# Reading a minibinder's interface with ComEA

The target is competence protein ComEA from Deinococcus.

Target sequence: MKSVPVRLLLAAALFAAPALTPALAQSSPAKPAAMSTMKVKKVNINTATLAQLQTIPGVGPKIAAEIVDYRPYNNLAKFRKEIGKYVKSAQLEKMVPYITLK

Starting minibinder sequence: SAEAEFERLVAGVRDPVQQRYADDLRRLFKRVRRVRLSDRERRLYERYLLIQGERFVRAVRSGASYDTLRRFIQRVEDIVENELDAIEAAN

This is the structural model for those sequences.
């Protein structure tokens, strides 16, 4: 019922034929500024199994082993410092939304 | 195979105490084969054990004490056995 209309109206184009149907001529490419807070299932890097760690994007067998080797993590700064030795900064930051310490 | 690769890693380990620690890692490979795991899970634990085998050999070559090697092996055992025990309990 309450849809978020992302708006739109334009194409006027060519419904010449279908004046019969008030189609939703409004399929504009909405600006995807969906401010949705994405609910991501986070992985506890202090307690997760090796298999669970590898559900984090960019974490394979070697990175999972390094994550376990540097336990415990009291803060994300330690994670960035120690795991950042093994992955590029951009990839490291893609992991952060998927991890938790508790 | 992961076990064949592990045997190549440890082939140069001649000291009897260090050989017993390599046997401990061998037992973990066998445990991974016997637990009901998906193919992906099995490869994950095999890969982890190979990484730990490389670390073990590097420590041996660096002159690590028996105590250091024992603690390393015990930590690997604790991680793998606890996780496999939990998987078996859920099966």
């Amino acid at each position: 019922m309450k849809s978020v209309p992302v708006r739109l109206l334009l194409a006027a184009a060519l419904f010449a034929a279908p004046a019969l149907t008030p189609a939703l001529a409004q399929s504009s490419p909405a600006k995807p500024a969906a401010m949705s807070t994405m609910k991501v299932k986070k992985v506890n890097i202090n307690t997760a199994t090796l298999a669970q760690l590898q559900t984090i994007p960019g974490v394979g067998p070697k990175i999972a082993a390094e994550i376990v080797d540097y336990r415990p993590y009291n803060n994300l700064a330690k994670f960035r410092k120690e795991i950042g030795k093994y992955v590029k900064s951009a990839q490291l930051e893609k992991m952060v939304p998927y991890i938790t310490l508790k | 195979s992961a076990e064949a690769e592990f045997e190549r890693l440890v082939a140069g380990v001649r000291d009897p105490v260090q050989q017993r620690y390599a046997d401990d890692l061998r037992r973990l490979f066998k445990r991974v084969r016997r637990v009901r795991l998906s193919d992906r899970e099995r490869r994950l634990y095999e890969r982890y054990l190979l990484i730990q085998g490389e670390r073990f050999v590097r420590a041996v070559r660096s002159g690590a004490s028996y105590d250091t090697l024992r603690r390393f092996i015990q930590r690997v055992e604790d991680i793998v056995e606890n996780e496999l025990d939990a998987i078996e309990a859920a099966n």

None of these binders has been made or tested; their structures and binding outcomes are all predictions.

## Position 83 on binder helix 4

Each mutant is built from the template, the best design so far. Initially that is the starting binder, which has no reliable placement on ComEA, so its E83 has no assignable partner. Does the swap E83S reduce the predicted hold on the target?

Yes, the computed hold is reduced, and the template stays. The mutant cannot be placed reliably either, so contacts offer no explanation.

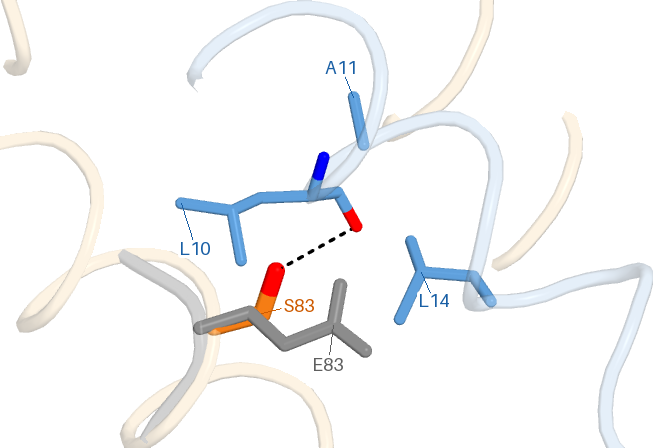
E83S is shown with target L10, A11 and L14, with the old side chain gray, the new one orange and target residues blue. In every panel, a dashed line is a polar contact in that particular model; the discussion ignores those that don't recur across predictions.

E83M gives the same glutamate's place to a nonpolar methionine. Is this mutant predicted to bind more tightly or more loosely than the template?

More loosely, by the prediction, so E83 stays. Where the binder sits remains uncertain, as does the reason for the loss.

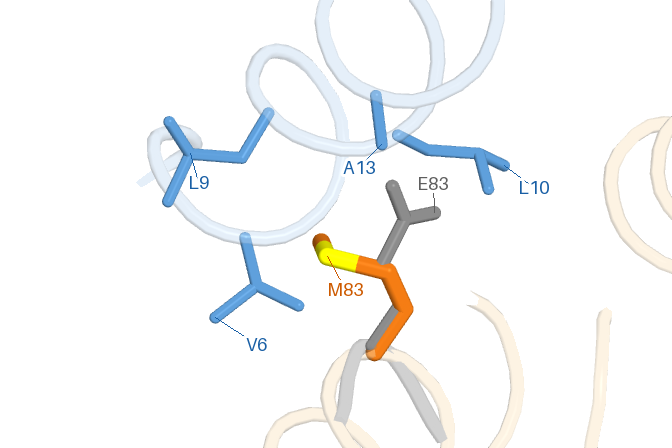
E83M is shown with target V6, L9, L10 and A13.

## Positions 44 and 45 on binder helix 3

Binder L44 likewise has no assignable partner. Is predicted binding preserved in the L44I mutant?

Preserved and greatly improved in the model, so this mutant becomes the template. The binder now has a definite placement, with I44 resting against target L50 and A51. Isoleucine branches closer to the backbone than leucine, and that shape may fit this small nonpolar patch better.

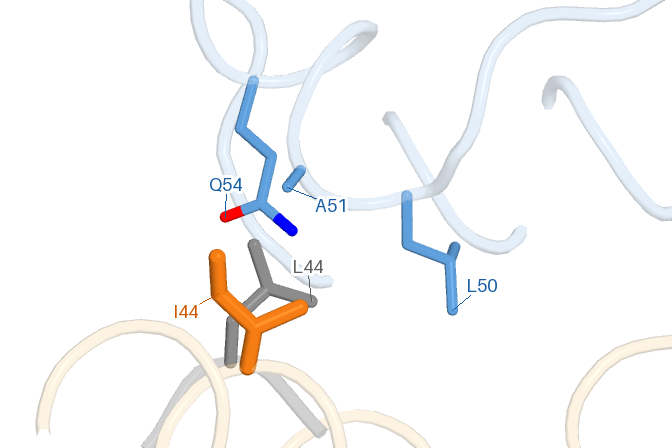
L44I is shown with target L50, A51 and Q54.

Next door, binder Y45 lies against target L50. Would Y45R be expected to bind better or worse than the template?

Neither; the prediction is about the same, and Y45 stays. Arginine only grazes target T49, L50 and A51, while binder Y48 gains contact with target V68, perhaps offsetting the lost ring.

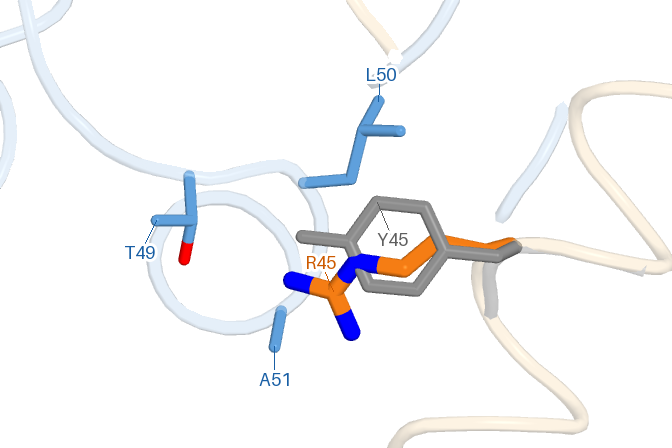
Y45R is shown with target T49, L50 and A51.

I44H replaces the binder isoleucine that meets target L50 and A51. How does its predicted affinity compare with the template's?

It falls far short, and the binder loses its defined placement. Histidine's flat, polar ring probably suits this nonpolar patch poorly. I44 stays.

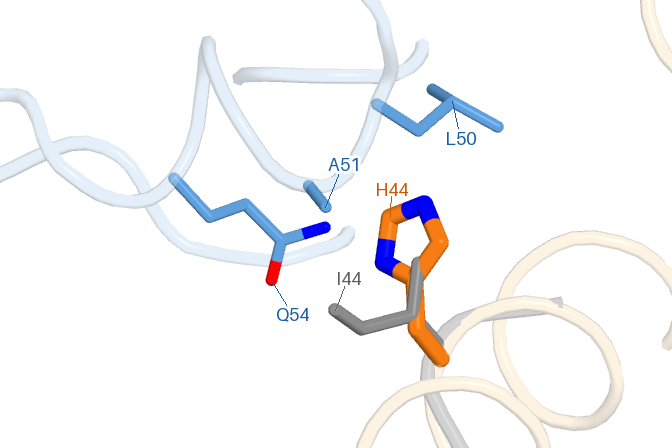
I44H is shown with target L50, A51 and Q54.

## The face of binder helix 4

Binder R75 hydrogen-bonds to the backbone of target V68 and D69. Would you expect R75M to loosen the modelled hold?

Yes, the predicted hold loosens greatly, and no dependable arrangement remains. Methionine's side chain cannot donate hydrogen bonds to backbone carbonyls, which may explain the loss.

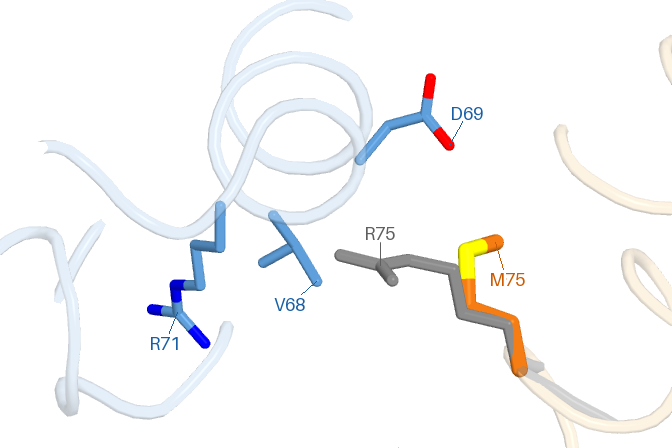
R75M is shown with target V68, D69 and R71.

In this template, binder E83 sits against target T49 and hydrogen-bonds to the backbone of target L50. Does E83M reduce the predicted hold in this setting?

Yes, sharply, and the binder's position becomes uncertain. Glutamate's carboxylate is a good acceptor for a backbone NH, and methionine probably cannot stand in for it.

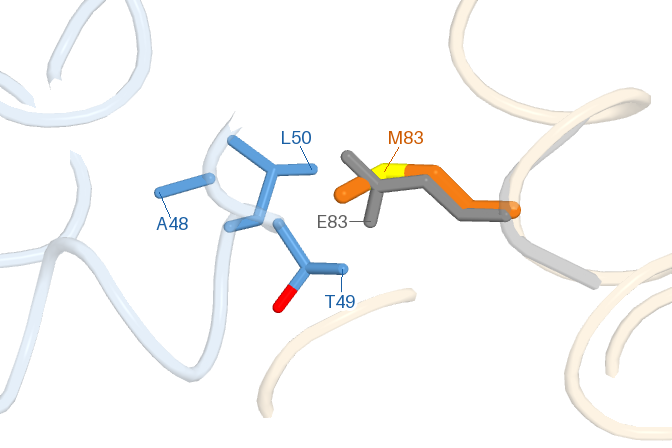
E83M is shown with target A48, T49 and L50.

E83Y instead puts tyrosine in place of that glutamate beside target T49 and L50. Is modelled binding tighter or looser than the template's?

Far looser in the model, again without a trustworthy placement. Tyrosine can hydrogen-bond, but its bulky ring may put the hydroxyl out of position. E83 stays.

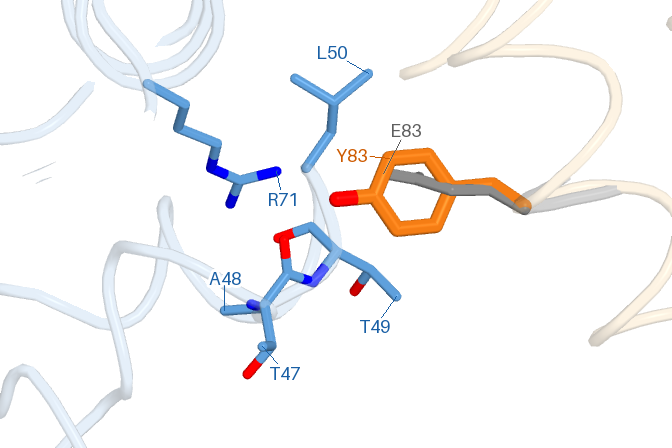
E83Y is shown with target T47, A48, T49, L50 and R71.

Binder I79 nestles against target V68. Is predicted binding preserved in the I79K mutant?

No, it is greatly reduced, and the complex has no clear arrangement. Lysine probably forces a charge into a nonpolar contact, where shedding water is costly. I79 stays.

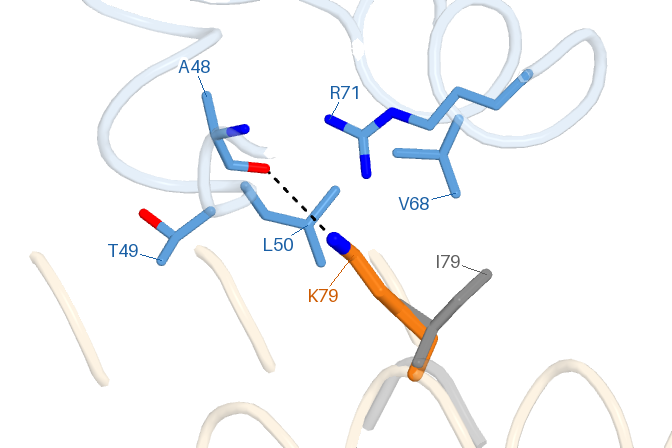
I79K is shown with target A48, T49, L50, V68 and R71.

R75K replaces the binder arginine that bonds to the backbone of target V68 and D69. Would this mutant be expected to bind better or worse than the template?

Better, by the prediction, and R75K joins L44I in the template. K75 keeps the backbone hydrogen bond to target D69 and adds a salt bridge to that residue's side chain. Pairing these opposite charges seems to outweigh losing the bond to target V68.

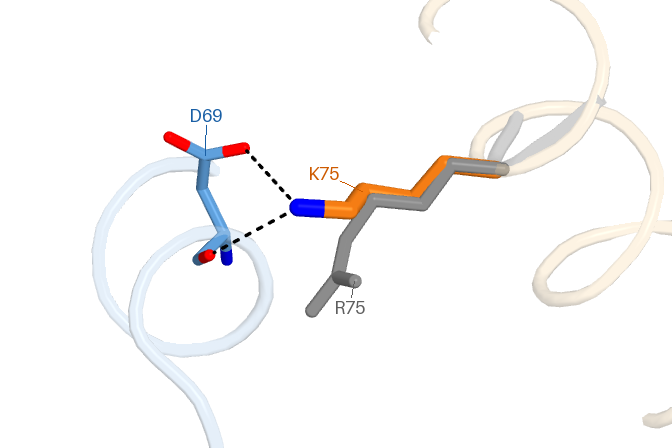
R75K is shown with target D69.

## Positions 51 and 52 on binder helix 3

Binder I51 leans on target P61 and K62. How does I51D compare with the template in computed affinity?

It falls short, so I51 stays. Aspartate only brushes target P61 and forms no salt bridge with K62. The proline ring and lysine's hydrocarbon stem probably favor a nonpolar neighbor: a nearby charge does not guarantee a useful pairing.

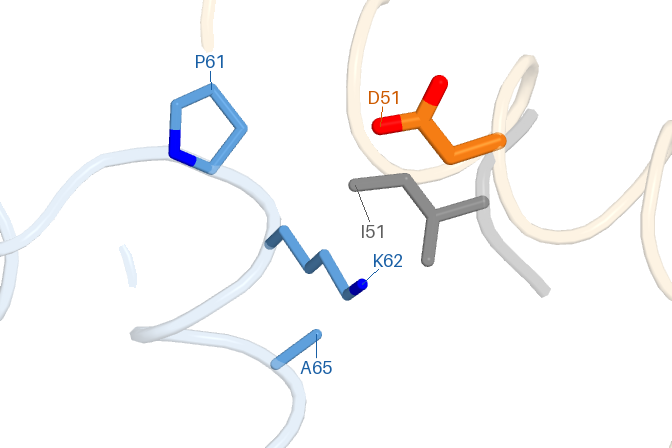
I51D is shown with target P61, K62 and A65.

Binder Q52 makes only glancing contact with target A65. Would you expect Q52R to loosen the modelled hold?

No, the predicted hold tightens, and Q52R enters the template. R52 forms salt bridges with target E66 and D69, suggesting that its length and charge suit this acidic patch. Binder Y48 also gains contact with target V68, and binder I79 with target L50.

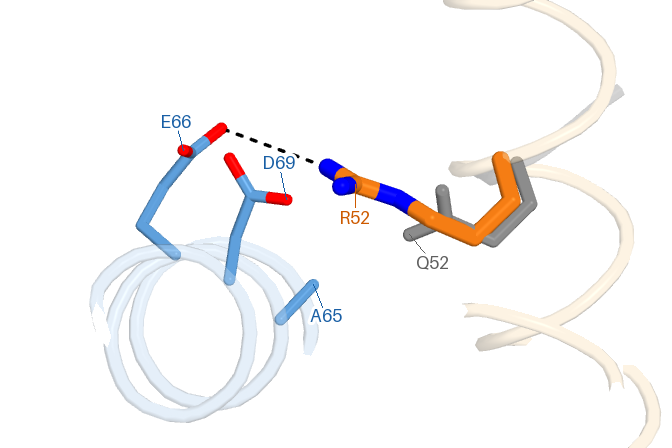
Q52R is shown with target A65, E66 and D69.

## The contact helices and their surroundings

Binder A2, in helix 1, has no lasting contact with ComEA. Does A2P reduce the predicted hold?

Yes, the computed hold is reduced, and A2 stays. Proline has no steady target partner either, but binder Y48 loses contact with target V68. Proline might disturb the helix, though the contacts give no clear explanation.

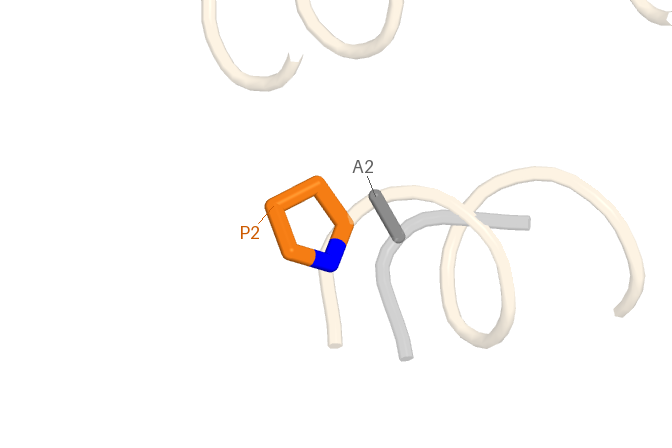
A2P is shown with no target residue close enough to draw.

Binder I79 now rests against target L50 and V68. Is I79V predicted to bind more tightly or more loosely than the template?

Neither; modelled binding is about the same, and I79 stays. Valine keeps the same partners, so a smaller nonpolar side chain appears sufficient. Binder Y48 parts from target V68 here too, suggesting that this loss alone does not explain A2P.

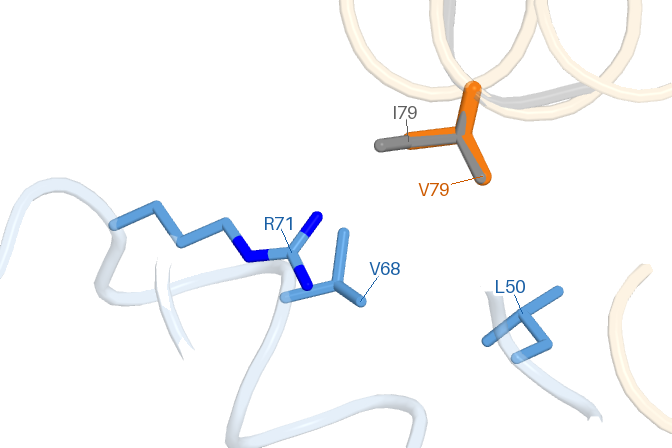
I79V is shown with target L50, V68 and R71.

Binder R14 sits in a loop with no persistent target partner. Is predicted binding preserved in R14K?

Yes, essentially preserved, and the template is unchanged. Lysine keeps the charge and also has no persistent partner, which probably accounts for the similar result.

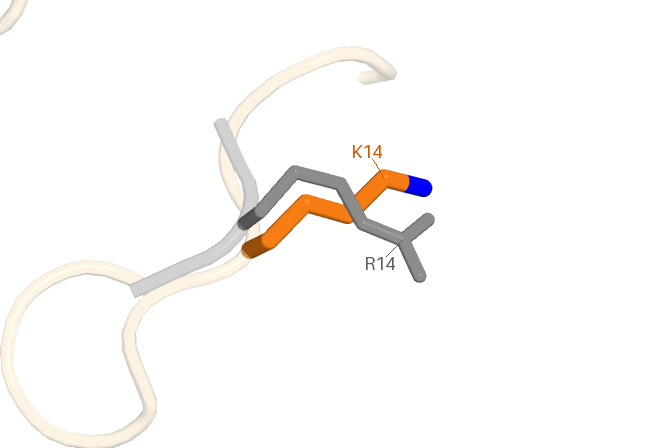
R14K is shown with no target residue close enough to draw.

Binder K30, in helix 2, also lacks a steady target contact. Would K30D be expected to bind better or worse than the template?

Far worse in the prediction, so K30 stays. Aspartate gains no steady partner, yet the binder sits differently on ComEA. Reversing the charge might upset the binder's fold or overall electrostatics; direct contacts do not explain the result.

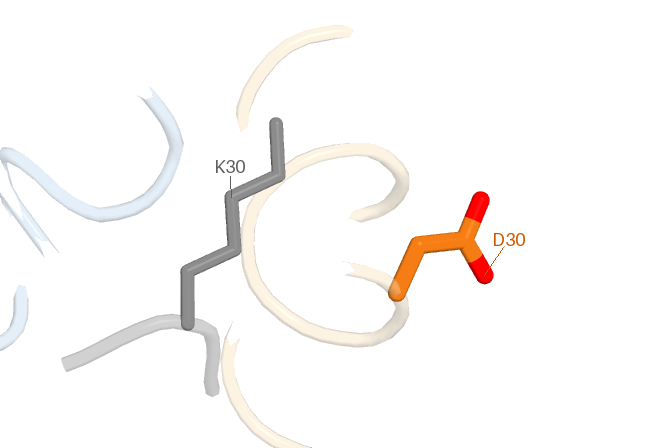
K30D is shown with no target residue close enough to draw.

Y45F removes the hydroxyl from the binder ring that meets target L50. How does its predicted affinity compare with the template's?

It matches closely, and Y45 stays. Phenylalanine only skims target L50. Together with Y45R, this suggests that close packing at binder position 45 is dispensable.

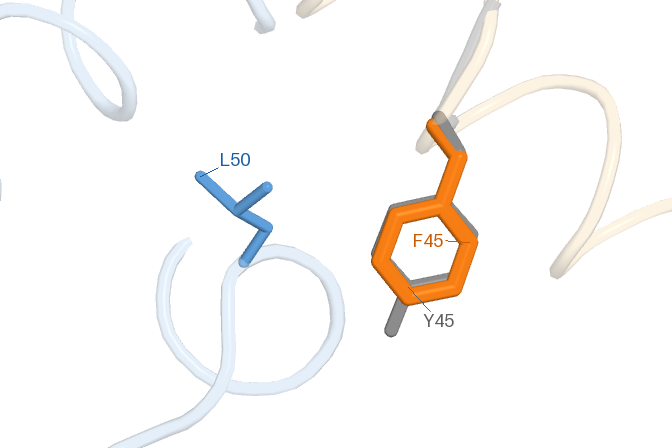
Y45F is shown with target L50.

Binder R55, in helix 3, forms a salt bridge with target E66. Would you expect R55H to loosen the modelled hold?

Yes, the predicted hold loosens, and R55 stays. Histidine, shorter and mostly uncharged, scarcely reaches target E66. Binder R52 also loses its bridge to E66 while settling against target D69, so the cost probably reflects weaker charge pairing across the patch.

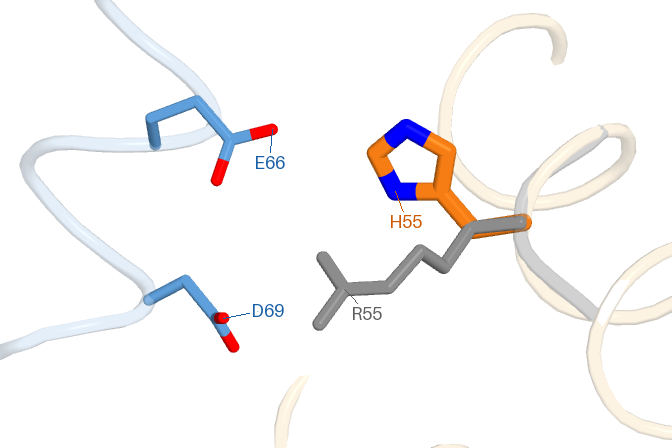
R55H is shown with target E66 and D69.

## The whole interface

The best design carries L44I, R75K and Q52R. It is predicted to bind far better than the starting binder, with a confidently modelled interface.

Final sequence: SAEAEFERLVAGVRDPVQQRYADDLRRLFKRVRRVRLSDRERRIYERYLLIRGERFVRAVRSGASYDTLRRFIQKVEDIVENELDAIEAAN

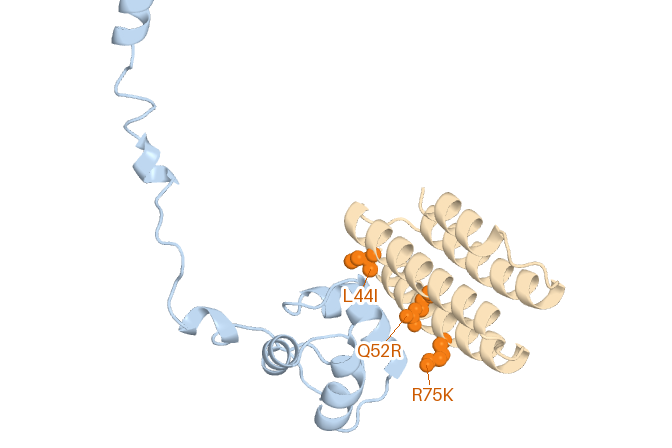
The final complex is shown with the target pale blue, the binder pale orange and side chains that differ from the start as orange spheres.

The predictions favor a binder whose helices 3 and 4 combine nonpolar packing with positive charge. On the nonpolar side, they favor isoleucine at binder position 44 against target L50 and A51, isoleucine at 51 against target P61 and K62, and isoleucine or valine at 79 against target L50 and V68. Binder R47 also lies against target P61, and binder Y48 against target L50, A65 and V68, though no mutant tests either. Binder position 45 tolerates tyrosine, phenylalanine or arginine.

Facing target E66 and D69, the predictions favor arginine at binder positions 52 and 55 and lysine at 75. Near the backbone of target L50, they favor glutamate at binder position 83 as a hydrogen-bond acceptor.

They disfavor polar or charged replacements at binder positions 44, 51 and 79, loss of positive charge at 55 or 75, and replacement of E83. Outside the interface, they also argue against proline at binder position 2 and aspartate at 30.